# Mutations in a minibinder against a BrnT family toxin

The starting design is a 69-residue minibinder that lays its first two helices against a bacterial toxin of the BrnT family. All structures and binding effects described here, however plausible, are computed rather than measured.

Target sequence: MAKARFEWDSKKDQENQRKHGVSFAKAQFAFADPDRVIAEDFSHSSSERRYYCFGWVEGGVMTVRFTYRDDLIRIFGAGYWRKGKETYERERPIHGRTSRKAEGRS

Starting design: NRKLLAVLMEALLLVGSLSGEDQAEYRRLYRGLKDPKDIKARQRAYLRFVKRHMPDVGFSVDLDAMIAQ

Helix 1 of the binder presents a hydrophobic face. Its L5 rests on target Q28 and F29, L8 on target F29 and A32, and M9 on target F6, F31 and A32. Further along, binder L12 meets target A32, P34 and R36, and binder L13 reaches target M1.

Helix 2 offers aromatic and charged side chains. Its Y26 lies against target P34, Y30 covers target A32, D33 and P34, and K34 touches target W56. Binder R27 and R31 both form salt bridges with target D35, although R31 also sits near the like charge of target R92.

Each variant is built on and compared with the reference, the best design up to that point. The starting design is the first reference.

## L5Y and Y30M

It would seem that L5Y with Y30M leaves predicted affinity for the target far lower. In the reference, binder L5 packs against target Q28 and F29, while binder Y30 spans target A32 to P34. The variant cannot be placed reliably, so its contacts are unknown. Tyrosine may crowd the first site, and methionine may be a poor substitute for a flat ring at the second, but the effects cannot be separated. Neither mutation is kept.

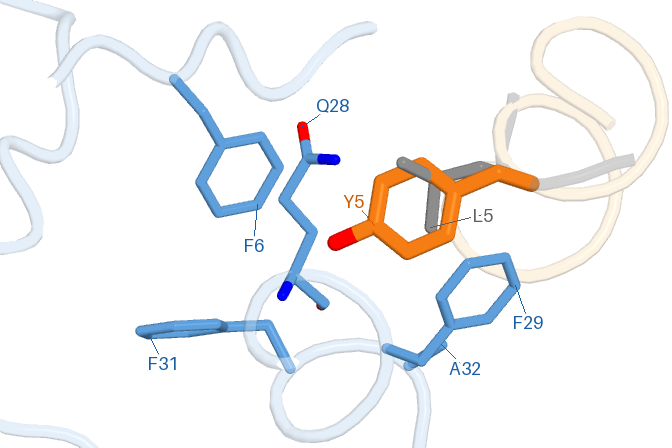
L5Y is overlaid on the reference pose, with the old side chain in gray, the new one in orange and target F6, Q28, F29, F31 and A32 in blue. These views use one predicted model apiece and draw its polar contacts as dashes; the text counts only contacts that most of the models share.

## Y26W

Y26W amounts to a large downgrade to predicted binding. The binder's tyrosine, in helix 2, rests on target P34, a common pairing of an aromatic ring with proline. With tryptophan, no dependable binding arrangement emerges. The larger double ring may not fit beside this target loop, and the reference keeps Y26.

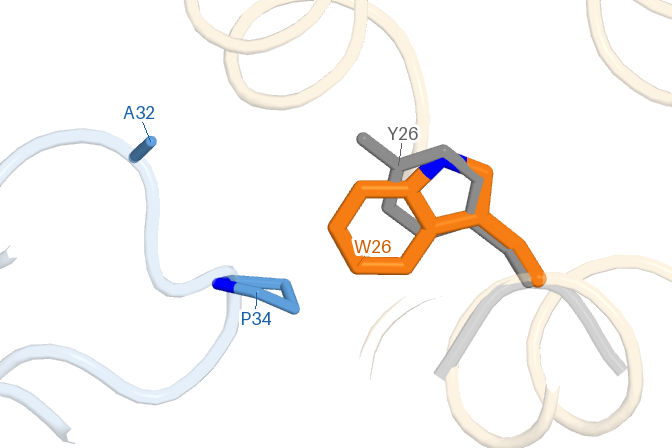
Y26W is overlaid on the reference pose beside target A32 and P34.

## E10P and Y30L

For E10P with Y30L, the prediction is that binding deteriorates sharply. Binder E10 only grazes target K3, whereas binder Y30 lies across target A32, D33 and P34. The variant's position on the target is uncertain. Proline lacks a backbone amide hydrogen and could disrupt helix 1, while leucine removes an aromatic face from helix 2. Either or both could be responsible, and both are discarded.

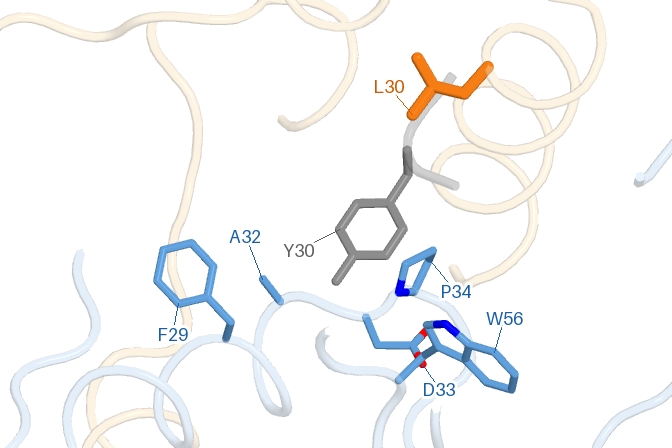
Y30L is overlaid on the reference pose with target F29, A32, D33, P34 and W56.

## L14H

The L14H variant is predicted to bind the target far more avidly than the reference. Neither leucine nor histidine makes a lasting target contact at this position in helix 1, and the differences appear in helix 2. Binder Y30 gains hydrogen bonds to the backbone of target F29 and W56, and binder R31 replaces K34 against target W56.

A more polar residue at position 14 may alter how the binder's helices settle together, although the contacts do not reveal a mechanism. L14H is carried forward in the new reference.

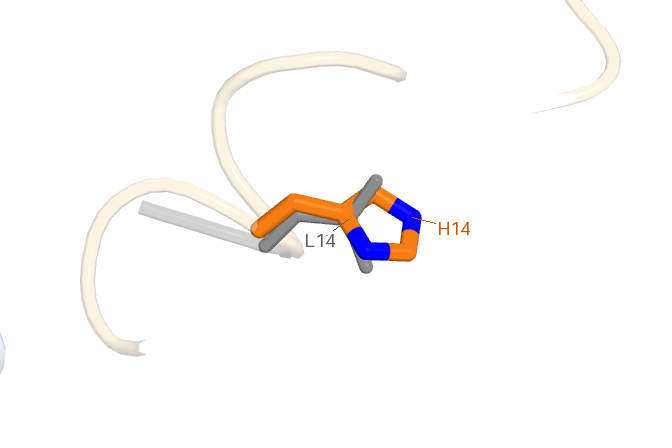
L14H is shown with no target residue near enough to be drawn.

## L13P

In the L13P variant, modelled recognition of the target is better. Binder L13, in helix 1, packs against M1 and A2 at the target's N terminus, while the proline has no persistent target contact. Those contacts therefore appear dispensable, but their loss does not explain the gain. Proline usually destabilizes a helix, and here it might reshape the backbone in a useful way. The reference now carries L13P and L14H.

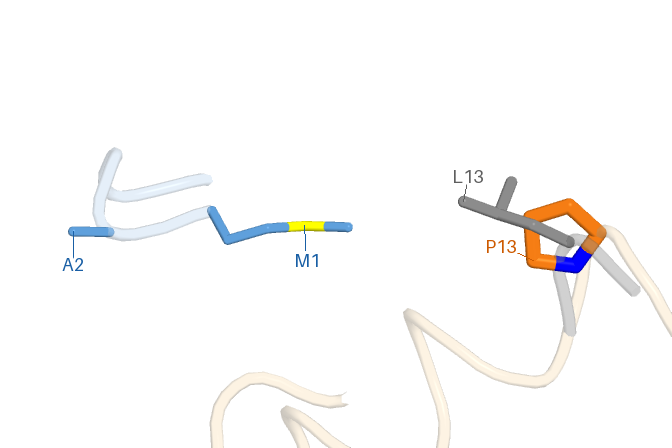
L13P is shown with target M1 and A2.

## L8F

L8F appears to leave computed affinity much lower. Like the leucine it replaces in helix 1, phenylalanine contacts target F29 and A32, but the surrounding interface changes. Binder L4 loses its packing on target F29, binder R27 its packing on target D35, and binder Y30 its hydrogen bond to the target F29 backbone.

In exchange, binder R31 gains a salt bridge with target D35, and binder K34 meets target W56. The bulkier ring plausibly pushes neighboring residues out of a better arrangement. The reference retains L8.

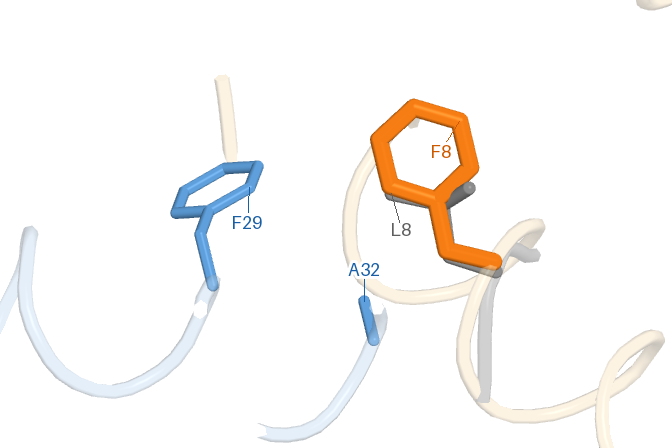
L8F is shown beside target F29 and A32.

## R27L

R27L is best viewed as a major downgrade to expected binding. Binder R27, in helix 2, lies against target D35 and forms a salt bridge with it. Leucine touches target P34 instead and has no charge to offer the aspartate. This hydrophobic contact apparently cannot replace the ion pair, so R27 stays.

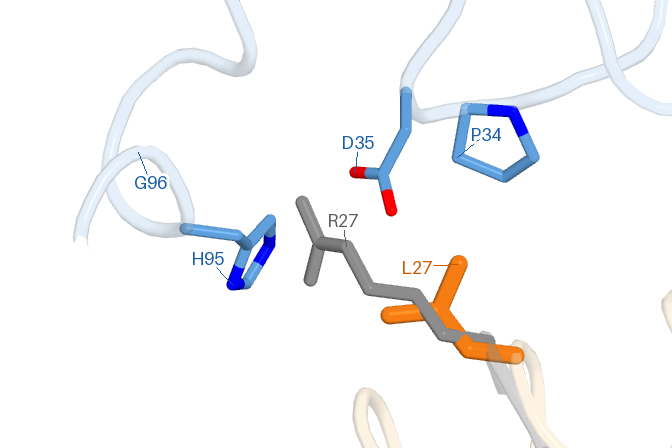
R27L is shown with target P34, D35, H95 and G96.

## Y30R and K34R

The result for Y30R with K34R is that predicted binding deteriorates severely. In the reference, binder Y30 hydrogen bonds to the backbone of target F29 and W56 and packs against target A32, D33, P34 and W56. Binder K34 lies against target E58.

The variant yields no trustworthy pose from which to read new contacts. K34R preserves charge, whereas Y30R puts a flexible cation in a closely packed aromatic site. That makes Y30R the likelier cause, though the pair does not isolate it. The reference is unchanged.

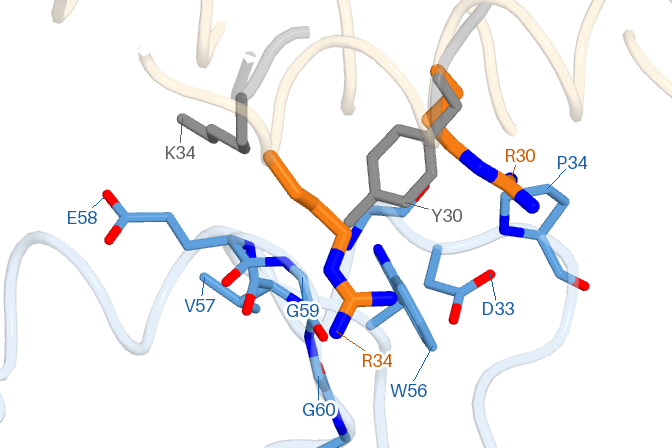
Y30R and K34R are overlaid on the reference pose with target A32 to P34 and W56 to V61.

## Y30N

The Y30N variant is expected to bind far less avidly than the reference. Binder Y30 links the target's F29 to P34 segment with its strand residue W56, and with asparagine the binder has no well-defined placement. Asparagine can form hydrogen bonds, but it is probably too short to reach the same backbone groups and too small to replace the ring's packing. The mutation is not kept.

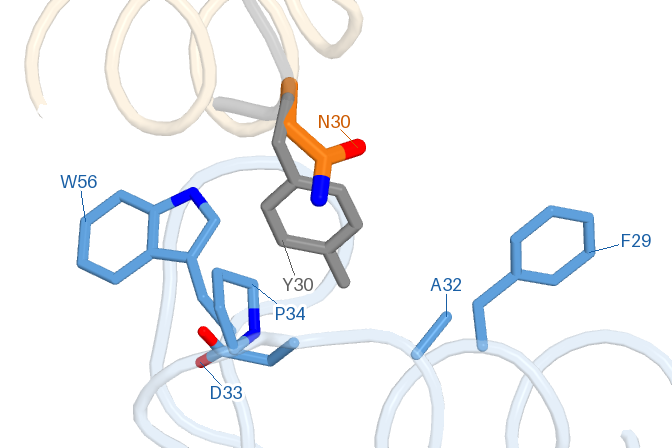
Y30N is overlaid on the reference pose among target F29, A32, D33, P34 and W56.

## R27K

In the R27K variant, predicted recognition of the target is poorer. Lysine preserves both the packing and the salt bridge with target D35 and also touches target P34. Elsewhere, binder L4 loses contact with target F29.

The penalty is smaller than with leucine, which suggests that positive charge supplies part of what this site needs. Arginine's longer reach and broad guanidinium group may supply the rest. R27 remains in the reference.

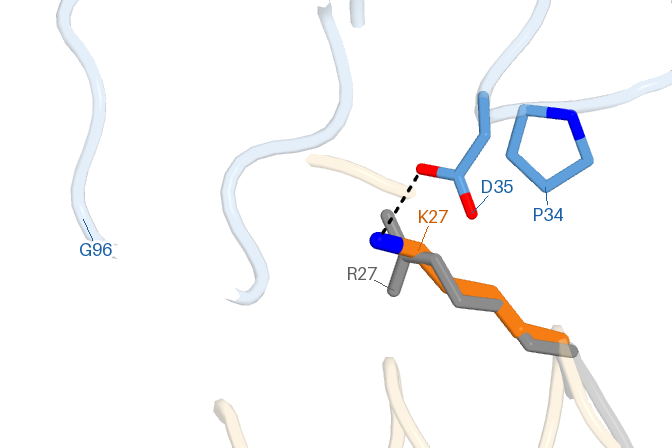
R27K is shown with target P34, D35 and G96.

## A24S

It would seem that A24S leaves modelled affinity about where it was. This binder position in helix 2 makes no sustained target contact as either alanine or serine. A small added hydroxyl presumably has little to gain or disturb there. The reference keeps its alanine.

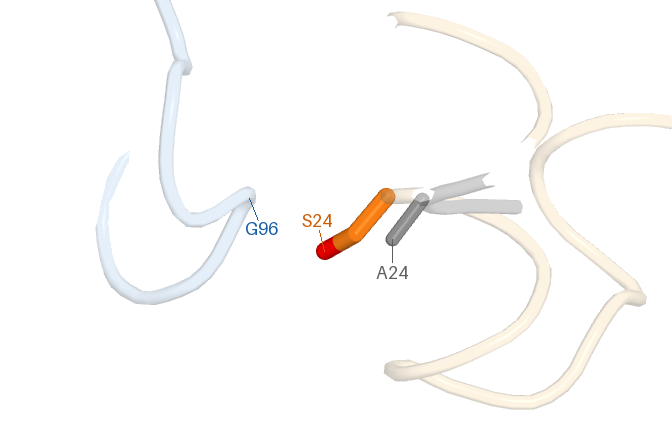
A24S is shown with target G96.

## R31P

R31P represents a steep downgrade to computed binding. In the reference, binder R31 packs against target W56 and hydrogen bonds to target Y88, despite the nearby positive charge of target R92. Proline maintains no target contact, and the binder shifts position. Binder Y30 loses its packing and backbone hydrogen bond with target W56, gaining a bond to the target D33 backbone, and binder K34 leaves target E58.

Any relief from charge repulsion seems to be outweighed by these losses, perhaps together with distortion of helix 2. R31 is retained.

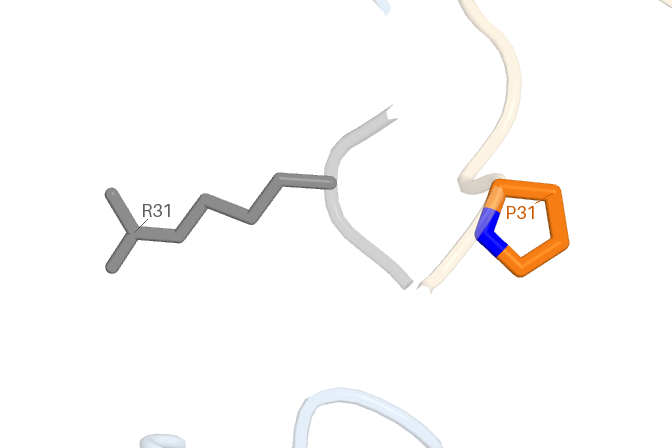
R31P is shown with the reference binder overlaid on the variant's pose and no target residue near enough to be drawn.

## N1D and K34G

For N1D with K34G, the prediction is that binding improves. Binder position 1, in the N-terminal loop, only brushes target F29 as either asparagine or aspartate. In helix 2, binder K34 packs against target E58, whereas glycine scarcely reaches it.

These contacts do not account for the gain. Aspartate can stabilize the start of a helix, and glycine may free the backbone in helix 2, but neither mutation can be credited alone. Both join L13P and L14H in the reference.

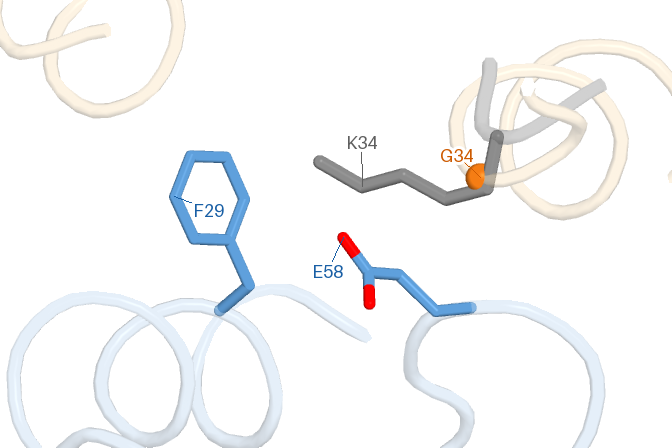
K34G is shown with target F29 and E58.

## L8R

The L8R variant is predicted to bind much less avidly than the reference. Binder L8 contacts target F29 and A32, while arginine keeps only the F29 contact. Along the same helix, binder L5 loses target F6 and binder L12 loses target R36. A long, charged side chain probably unsettles this hydrophobic face. Taken with L8F, the result suggests that both size and polarity matter here, and L8 stays.

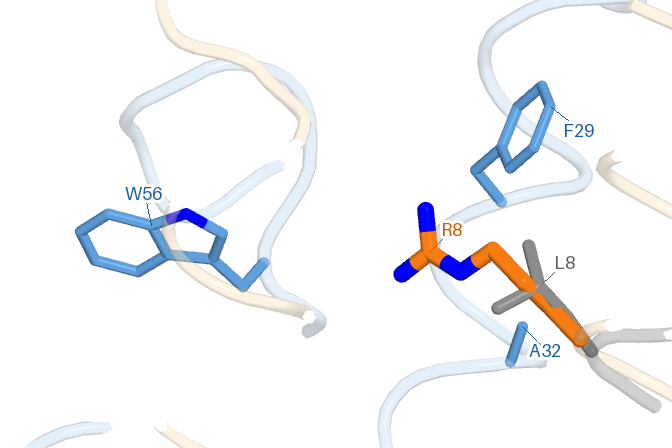
L8R is shown with target F29, A32 and W56.

## Y26L

In the Y26L variant, computed recognition of the target is poorer. Leucine does not sustain the tyrosine's contact with target P34, and binder L12 also loses its packing against target R36. Leucine may offer too little reach and flat surface, while tryptophan, which fares worse, may be too bulky. The reference keeps Y26.

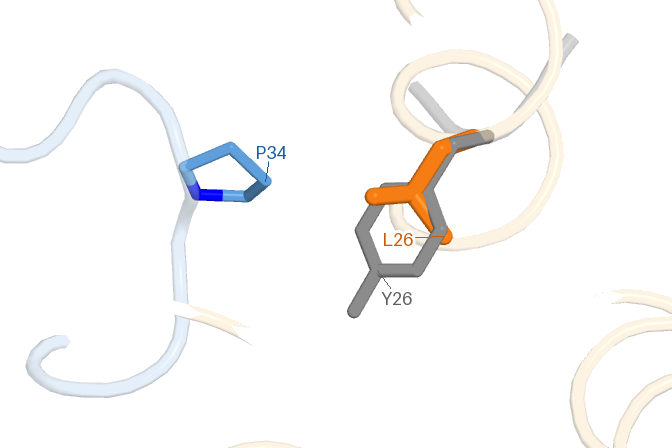
Y26L is shown beside target P34.

## Y30W

Y30W amounts to a downgrade to predicted binding. Tryptophan still covers target A32, D33 and P34 and adds packing against target F29. However, it lacks the tyrosine's contact with target W56 and its hydrogen bonds to the backbone of target F29 and W56.

The loss is milder than with asparagine. An aromatic ring may therefore be enough to hold the binder in place, with the tyrosine hydroxyl completing the fit. Y30 is retained.

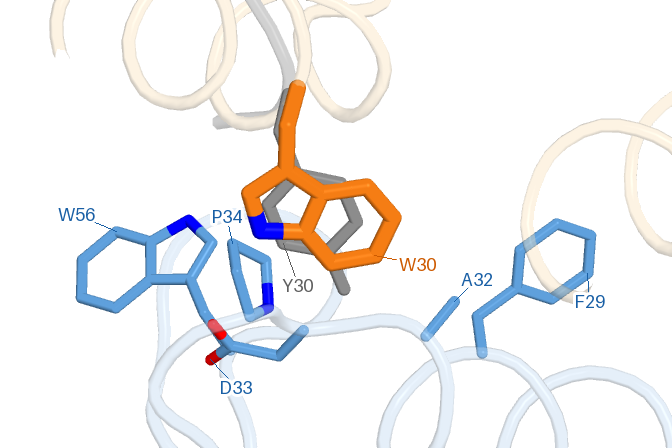
Y30W is shown among target F29, A32, D33, P34 and W56.

## The design with N1D, L13P, L14H and K34G

The best design overall carries N1D, L13P, L14H and K34G. It is predicted to bind far better than the starting design, and its interface is modelled with confidence.

Final design: DRKLLAVLMEALPHVGSLSGEDQAEYRRLYRGLGDPKDIKARQRAYLRFVKRHMPDVGFSVDLDAMIAQ

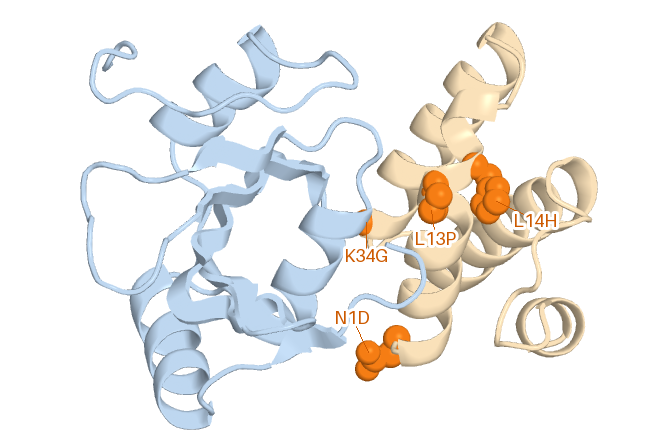
The whole final complex is shown with the target in pale blue, the binder in pale orange and the side chains that differ from the start as orange spheres.

The predictions favor a binder whose first helix lays hydrophobic side chains across the target surface around F29, F31, A32 and P34. Binder L4, L5, L8, M9 and L12 form this face. Among them, only position 8 is varied alone, and there leucine is strongly preferred to the larger phenylalanine or the charged arginine.

On the second helix, the predictions favor tyrosine at position 26 against target P34, and tyrosine at position 30, where it combines ring packing with hydrogen bonds to the backbone of target F29 and W56. Arginine suits binder position 27, opposite target D35, better than lysine and much better than leucine. Binder R31 engages target W56 and Y88, although proline is the only alternative examined.

The mutations associated with better predicted binding all lie outside this core, at binder positions with peripheral contacts or none. Even proline is favored at position 13, though not at position 31. Against this target, the predictions favor varying the edges of the interface while avoiding added bulk or charge at binder position 8, replacement of either interface tyrosine, and loss of the arginines that face target D35 and W56.